Designing an antibody Fv against L antigen family member 3

The starting design is an antibody Fv whose heavy-chain and light-chain loops sit mainly along a helical stretch of its target, L antigen family member 3. All structures and binding outcomes here are computed predictions, not measurements.

The target sequence: MATGGDSNLEAGKLEFSLDVPFPSSHEALIALRSLSPDQEPRRGGISKQLSVSGSTLSVRWSADEARILRVSVSSFLDHLSLVIETMEMFGPSLLCDAAQVC

The starting design: VH: QVQLVQSGAEVKKPGSSVKVSCKASGYTSTGANINWVRQAPGQGLEYLGIILLYLDKTNYNEKFKGRVTITADKSTSTAYMELSSLRSEDTAVYYCARRQRLGVFDDEEEYVWGQGTMVTVSS VL: DVVMTQSPLSLPVTLGQPASISCRSSQSVVGYYGKTYLYWFQQRPGQSPRRLIYQVSNRDSGVPDRFSGSGSGTDFTLKISRVEAEDVGVYYCMQQKKEYLTFGQGTKLEIK

Predicted starting complex, target first:
């Protein structure tokens, strides 16, 4: 029985998701590649999953603690703003390292 | 509070090189974009180039391509600008600058400048 | 390159009166998302530059609300509703859309 929840805290993993639209799938994929190398702290059960569907970058977090989730989300938003600014300033091609993305 | 602390003033001979450092202190993101700008005495602002630390890329003003090199050491949160083949026209105050978020979920931001580094080129 | 042209280059203003600075870009600075990458900087005598306005009309943190930016396309304006003594300095517009950042020539604001 999933009843361990009655005598335990009901807290499962905390989750948060974000969908970021881009003008094209090309730009969304470049953003995915540019943002994917970020590493998460190893504590707090944090995970961050990035994917692209159409021209939308989707991000899904899970974490044990709200503090760790907030830090990860804030860091992602900061880096996302840098990627977007860079694409606007220099064009997406500056961010392309592999032919399959460009 | 973030500060950008630049290396001290330098006096250089024509034909030599100068390397100016820019160290971020206080709260910083490892992904900052660091811009370099100069200002000759009594003149306006002139863009030199940018290093995109998060993306590990550089881009230079074409006027200075071939003479300017911008690098960074992520482990020390320090960016460097080196200008070679110095001329008297390169006498200027050199600034670094970056965007700074002010809060975790807050959209507030500011643009932070270093204190400037005077480089004087004279014989 | 995108040329940024400011007018006037010299702006004497009576204390407490409004001031207005024009900036014109030689090309559109509107990006993919419809945002306009036009910025205003202030440099007080003997100080580093300070960003006032980002993306046409948004004030940076700590910038007084007497400063406002407006414009679209290639024509932009910085206004100061009531000039104070601390507003003396040089004001620059800048574009950050094209491959090279470029600044206007600067507008020197003085109290007459």
């Amino acid at each position: 029985m999933a009843t361990g929840g009655d005598s335990n805290l009901e807290a499962g993993k905390l989750e948060f998701s974000l969908d970021v639209p881009f003008p094209s799938s090309h730009e969304a994929l470049i953003a995915l590649r540019s943002l994917s190398p970020d590493q998460e702290p190893r504590r707090g059960g944090i995970s961050k999953q990035l994917s692209v569907s159409g021209s939308t970058l989707s991000v899904r977090w899970s974490a044990d603690e709200a503090r760790i989730l907030r830090v990860s989300v804030s860091s992602f938003l900061d880096h996302l703003s840098l990627v977007i600014e860079t694409m606007e300033m220099f064009g997406p091609s500056l961010l392309c390292d592999a032919a399959q993305v460009c | 509070q973030v500060q950008l602390v630049q290396s001290g003033a330098e006096v250089k001979k024509p034909g030599s090189s100068v390397k100016v450092s820019c160290k971020a202190s206080g709260y910083t993101s490892t992904g900052a974009n660091i811009n370099w700008v100069r200002q000759a005495p009594g003149q306006g602002l002139e863009y030199l180039g940018i290093i995109l630390l998060y993306l590990d890329k550089t881009n230079y003003n074409e006027k200075f391509k071939g003479r300017v090199t911008i690098t960074a050491d992520k482990s020390t949160s320090t960016a460097y600008m080196e200008l070679s083949s110095l001329r008297s026209e390169d006498t200027a105050v050199y600034y670094c600058a970056r965007r700074q978020r002010l809060g975790v979920f807050d959209d507030e931001e500011e643009y932070v400048w270093g204190q400037g580094t005077m480089v004087t080129v004279s014989s | 390159d995108v040329v940024m042209t400011q007018s006037p280059l010299s702006l004497p203003v009576t204390l407490g009166q409004p001031a207005s600075i024009s900036c014109r870009s030689s090309q559109s600075v509107v990006g993919y998302y419809g945002k306009t990458y036009l910025y205003w900087f202030q440099q007080r005598p003997g100080q580093s530059p300070r960003r006032l306005i980002y993306q046409v009309s948004n004030r940076d943190s700590g910038v007084p609300d007497r400063f406002s930016g407006s414009g679209s396309g290639t024509d932009f304006t910085l206004k100061i509703s009531r000039v104070e003594a601390e507003d003396v300095g040089v004001y620059y517009c800048m574009q950050q859309k094209k491959e090279y950042l470029t600044f206007g020539q600067g507008t020197k604001l003085e109290i007459k």

Numbering runs sequentially along each chain, without an antibody scheme. Heavy-chain I50, L52 and N59 gather around target F90, while heavy-chain Y54 reaches among target S34, L35, D38, H79 and V83. Light-chain Y32, Y33 and Y37 cover a patch around target P23, E27 and E88, and light-chain Q96 rests on target M89. Each step makes swaps in the working design, the best one so far.

How does light-chain Y37F + K97R affect recognition of the target? Y37 lies against target E88, and K97 grazes target M89. Predicted recognition looks essentially the same, so neither swap is kept. F37 contacts target E88 and M89, suggesting that the ring can serve without its hydroxyl.

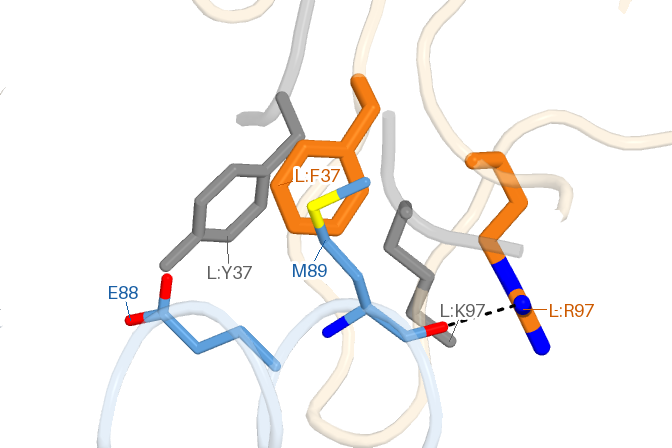
Light-chain Y37F + K97R beside target E88 and M89, with old side chains gray, new ones orange and target residues blue. The close-ups each come from a single predicted structure, whose polar contacts are dashed; only those that persist from model to model count as bonds in the text.

Should we expect light-chain Y37F + E99F to leave binding intact, or change it? Y37 meets target E88, while E99 only skims target M89 and F90. The prediction leaves it intact. F99 settles against target F90 and L94, a sensible hydrophobic match that brings no evident advantage.

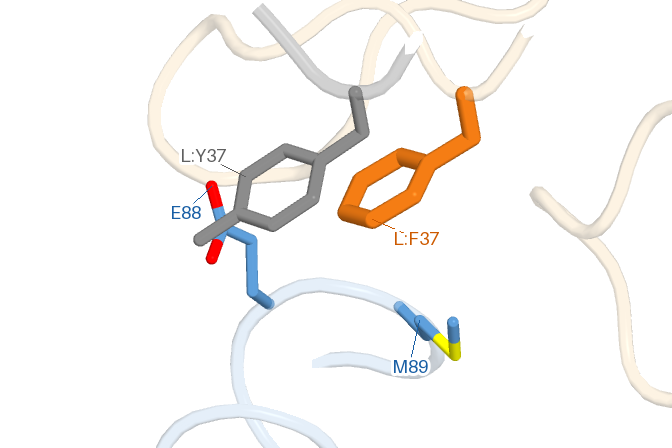
Light-chain Y37F beside target E88 and M89.

Should we expect heavy-chain Y54L + light-chain Y32K to boost binding? Y54 hydrogen-bonds to target D38 and the S34 backbone, and Y32 leans on target E27 and P92. No, expect no change. L54 hardly reaches target V83, but K32 forms a salt bridge with target E27 and a backbone hydrogen bond to target E88. Gains may offset losses.

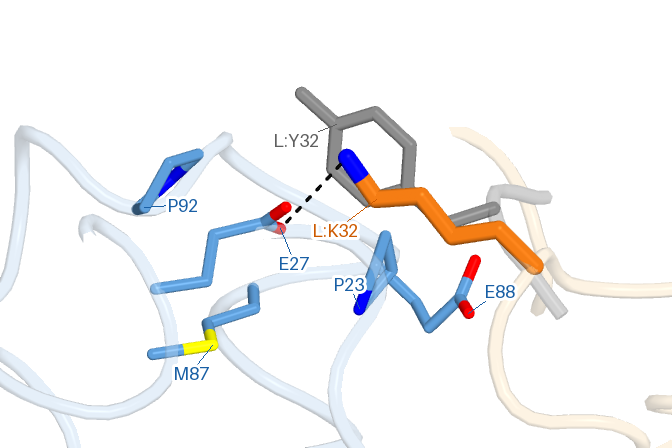
Light-chain Y32K among target P23, E27, E88 and P92.

Does binding rise after heavy-chain L52K + R101Y? L52 presses on target F90, and R101 brushes target L77 and D78. No, predicted binding falls. The variant cannot be placed reliably, so its contacts are unknown. A charge beside target F90 could be costly, as could losing one near acidic target D78.

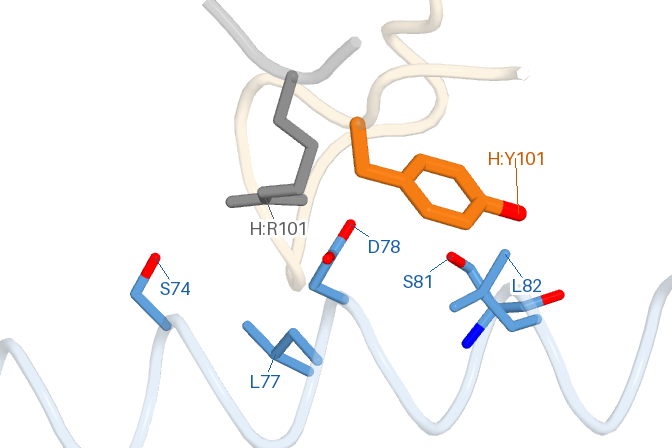
Heavy-chain R101Y, laid onto the earlier pose, near target L77, D78 and S81.

Does light-chain G31L + Y37K strengthen the hold on the target? Both positions face target E88, the glycine only faintly. No, predicted binding stays roughly where it was. L31 takes up the contact with target E88, and K37 pairs with target E85. Light-chain contacts with target P23 and P92 disappear, perhaps cancelling the benefit.

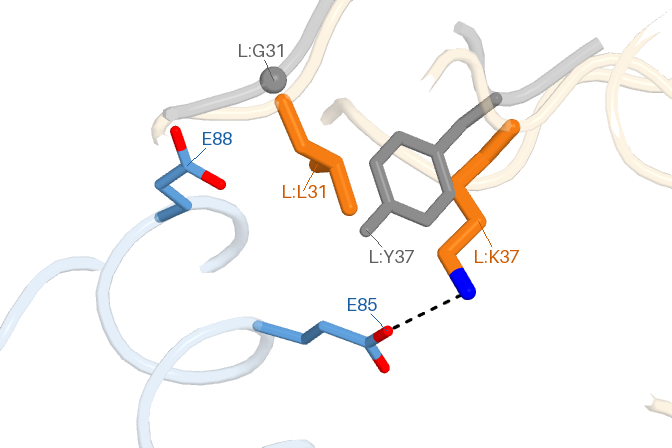
Light-chain G31L + Y37K near target E85 and E88, with the old binder laid onto the new pose.

Where does heavy-chain L55Q + light-chain Y33N land relative to the working design? L55 touches target T86 and L95, and Y33 touches target P23 and E88. It is predicted to land below it, with no dependable pose to inspect. Both swaps replace packing groups with polar amides. Losing the ring against the target's proline may matter, but neither swap is tested alone.

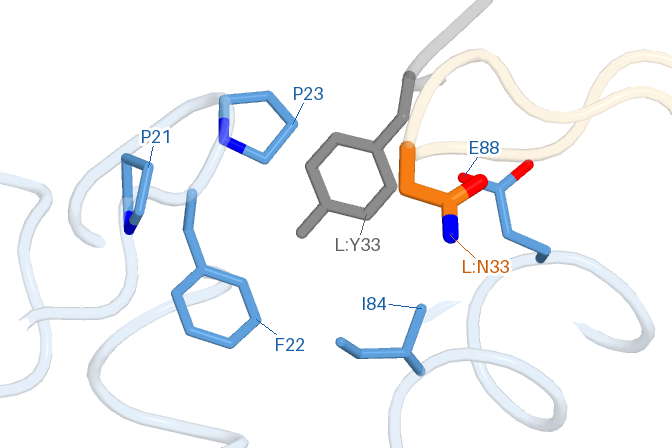
Light-chain Y33N, laid onto the earlier pose, near target P21, P23, I84 and E88.

What does heavy-chain L52S + light-chain E99L do to recognition? L52 sits on target F90, while E99 is at the fringe of target M89 and F90. Modelled recognition is essentially unchanged. S52 still meets target F90, and L99 joins it while making a backbone hydrogen bond with target M89. The new leucine may compensate for the one removed.

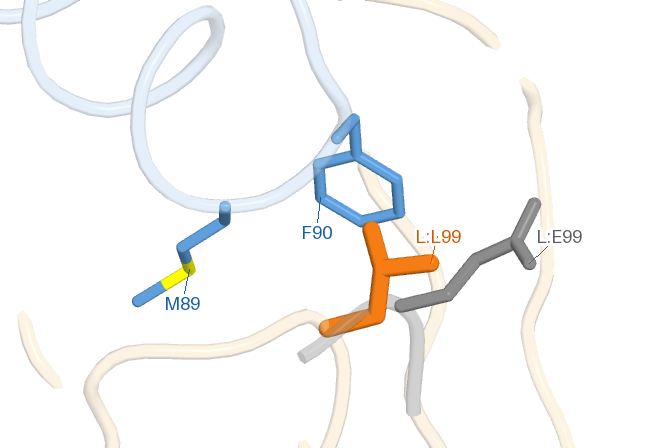
Light-chain E99L beside target M89 and F90.

Will heavy-chain G31Y + Y54F change binding or leave it intact? G31 scarcely reaches target H79 and L82, and Y54 bonds to target S34 and D38. Expect it to stay intact. Y31 lies against target H79, and F54 contacts target H79, V83 and L95. Added packing may balance the missing hydrogen bonds.

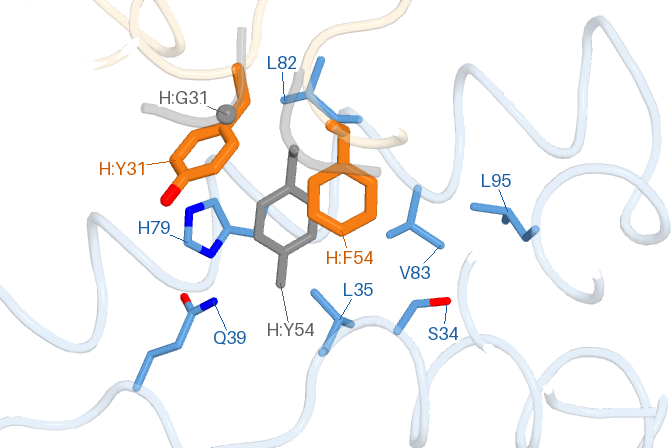
Heavy-chain G31Y + Y54F among target H79, L82, V83 and L95.

Is a boost likely from heavy-chain L55V + R99K? L55 spans target T86 and L95, and R99 hydrogen-bonds to target S81. No, expect no change. The shorter V55 retains only target L95, while K99 forms a salt bridge with target E85, apparently trading one polar interaction for another.

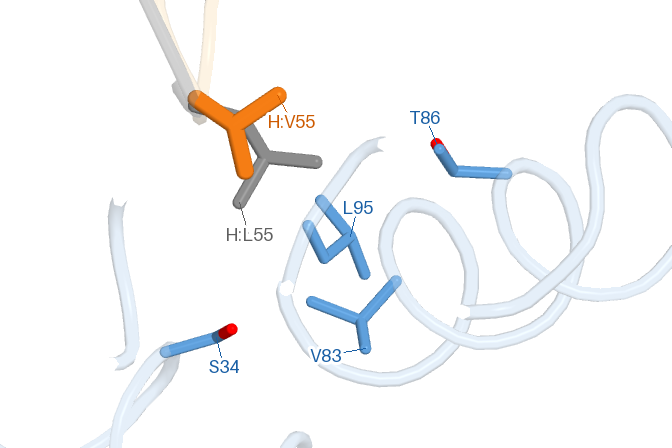
Heavy-chain L55V near target V83, T86 and L95.

Does binding rise with heavy-chain L55S + light-chain Q96V? L55 rests on target T86 and L95, and Q96 on target M89. No, computed binding stays flat, although the pose shifts. S55 just grazes target L94, V96 keeps target M89, and heavy-chain R101 gains a salt bridge with target E85. The rearrangement may cushion the loss of leucine.

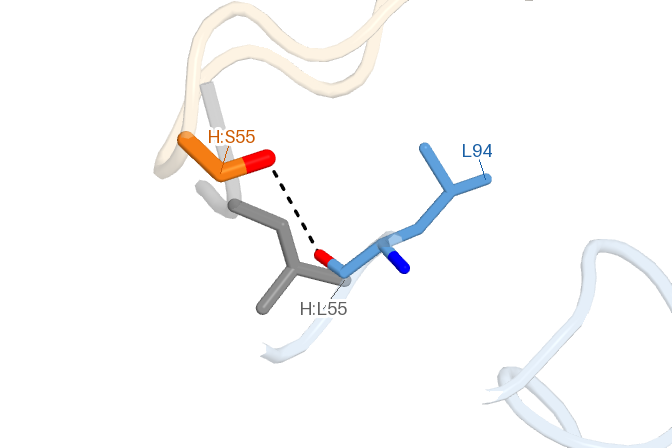
Heavy-chain L55S near target L94, with the old binder laid onto the new pose.

Does heavy-chain Y54F + light-chain E99M tighten the hold? Y54 bonds to target S34 and D38, while E99 makes only glancing contact with target M89 and F90. No, predicted binding stays about level. F54 lies on target L82 and V83, and M99 on target F90. Again, extra hydrophobic contact there seems to add little.

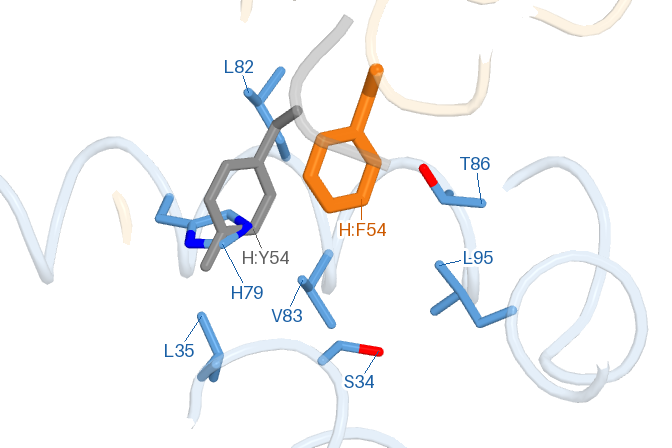
Heavy-chain Y54F among target S34, H79, L82 and V83.

Where does heavy-chain L52W + light-chain Y32F stand against the working design? L52 contacts target F90, and Y32 contacts target E27 and P92. The prediction puts it on par. W52 covers target M89 and F90, and F32 meets target E88, G91 and P92. Neighbouring heavy-chain residues lose contacts with target S34 and L95, possibly the price of the added bulk.

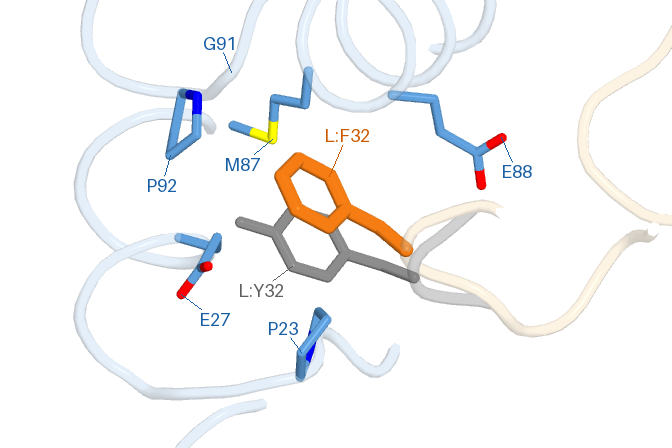
Light-chain Y32F among target E27, E88, G91 and P92.

How does recognition respond to heavy-chain Y54M + F105E? Y54 bridges the target patches around D38 and H79, and F105 touches target V73. Predicted recognition looks much the same. M54 nestles against target L82 and V83, while E105 finds no lasting partner. Neither ring appears essential in this setting.

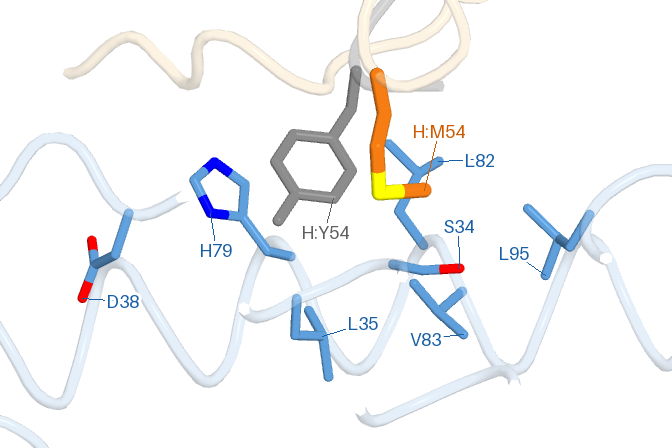
Heavy-chain Y54M among target D38, H79, L82 and V83.

Should heavy-chain A32Y + Y54F preserve binding or alter it? A32 skims target L82, and Y54 has its hydrogen bonds to target S34 and D38. Binding is predicted to be preserved. Y32 still only skims target L82, while F54 contacts target S34, L35 and H79. The added ring seems to find little to hold.

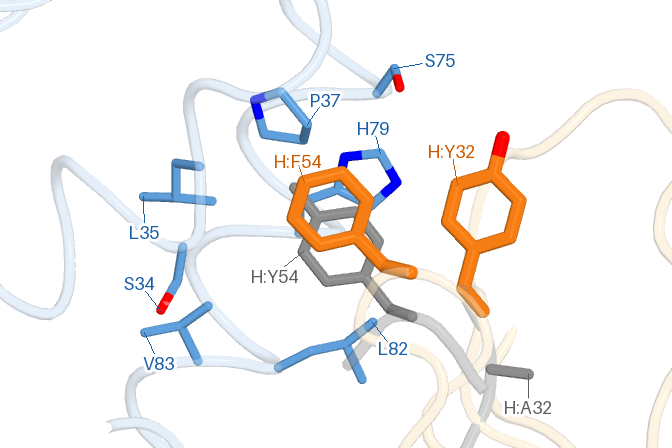
Heavy-chain A32Y + Y54F among target S34, L35, H79 and L82.

Should we expect a boost from heavy-chain N33T + K57T? N33 lies against target L82, and K57 brushes target L94. Yes, a large boost is predicted, and this pair enters the working design. T33 eases away from target L82, while T57 settles on target L94. Heavy-chain L52 gains target L82 and T86, and heavy-chain T30 hydrogen-bonds to target H79, though contacts with target V83 and P92 are lost. Compact threonines may suit this hydrophobic face better than an amide and a long charged chain, but their shares cannot be separated.

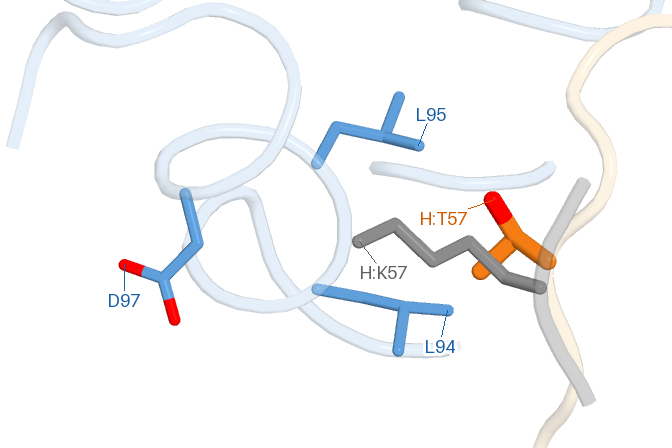
Heavy-chain K57T near target L94, L95 and D97.

Does binding rise after light-chain K97R + E99L? In the new working design, K97 rests on target E88, and E99 shares a backbone hydrogen bond with target M89. No, predicted binding falls, so the pair is dropped. R97 only grazes target E88 and M89, L99 exchanges the hydrogen bond for contact with target F90, and heavy-chain L52 loses target L82. Both swaps appeared in neutral pairs earlier, so the cost may come from disturbing contacts formed since then.

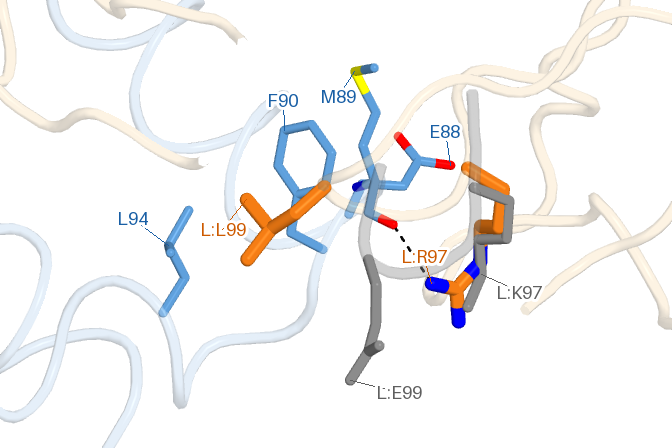
Light-chain K97R + E99L near target E88, M89 and F90, with the old binder laid onto the new pose.

Does heavy-chain T30N + light-chain K98G strengthen the hold? T30 hydrogen-bonds to target H79, and K98 hardly reaches target M89. Yes, predicted binding strengthens, and both swaps are kept. N30 has no consistent partner, and G98 just brushes target M89 and F90. Elsewhere, heavy-chain F105 gains target V71 and light-chain Y37 gains target E85, while some contacts with target L82 and S74 lapse. These contacts do not clearly explain the gain.

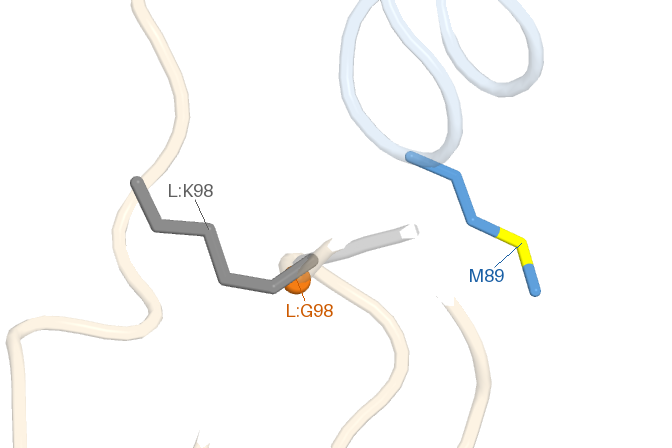
Light-chain K98G beside target M89.

The best design carries heavy-chain T30N + N33T + K57T and light-chain K98G. It is predicted to bind far better than the start, with moderate confidence in the modelled interface.

Its sequence: VH: QVQLVQSGAEVKKPGSSVKVSCKASGYTSNGATINWVRQAPGQGLEYLGIILLYLDTTNYNEKFKGRVTITADKSTSTAYMELSSLRSEDTAVYYCARRQRLGVFDDEEEYVWGQGTMVTVSS VL: DVVMTQSPLSLPVTLGQPASISCRSSQSVVGYYGKTYLYWFQQRPGQSPRRLIYQVSNRDSGVPDRFSGSGSGTDFTLKISRVEAEDVGVYYCMQQKGEYLTFGQGTKLEIK

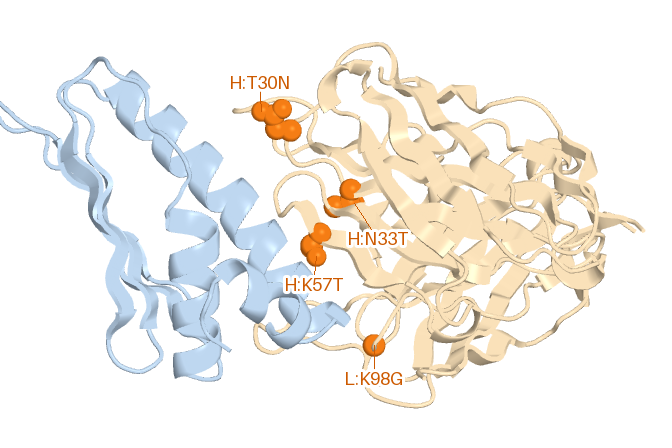
The whole final complex, with the target pale blue, the binder pale orange and the side chains that differ from the start as orange spheres.

The predictions favor a binder that covers the target's hydrophobic face with mostly uncharged side chains. Heavy-chain I50 and N59 meet target F90, heavy-chain L52 and L55 cover target V83, T86 and L95, and heavy-chain T57 meets target L94. Heavy-chain Y54 reaches target L35, D38, H79 and L82, though phenylalanine, leucine and methionine are tolerated there in the pairs tried.

Around that face, the favored design offers positive charges and rings. Heavy-chain R99 and light-chain K35 pair with target E85, and heavy-chain R101 with target D78. Light-chain Y32, Y33 and Y37 cover target P21 to P23 and E88, while light-chain Q96 and L101 hold target M89.

The predicted gains come with compact residues, introduced as pairs: threonines at heavy-chain 33 and 57, then asparagine at heavy-chain 30 with glycine at light-chain 98. Adding large hydrophobic groups brings no clear reward. The predictions argue against heavy-chain L52K + R101Y, heavy-chain L55Q + light-chain Y33N and, once the threonines are in place, light-chain K97R + E99L.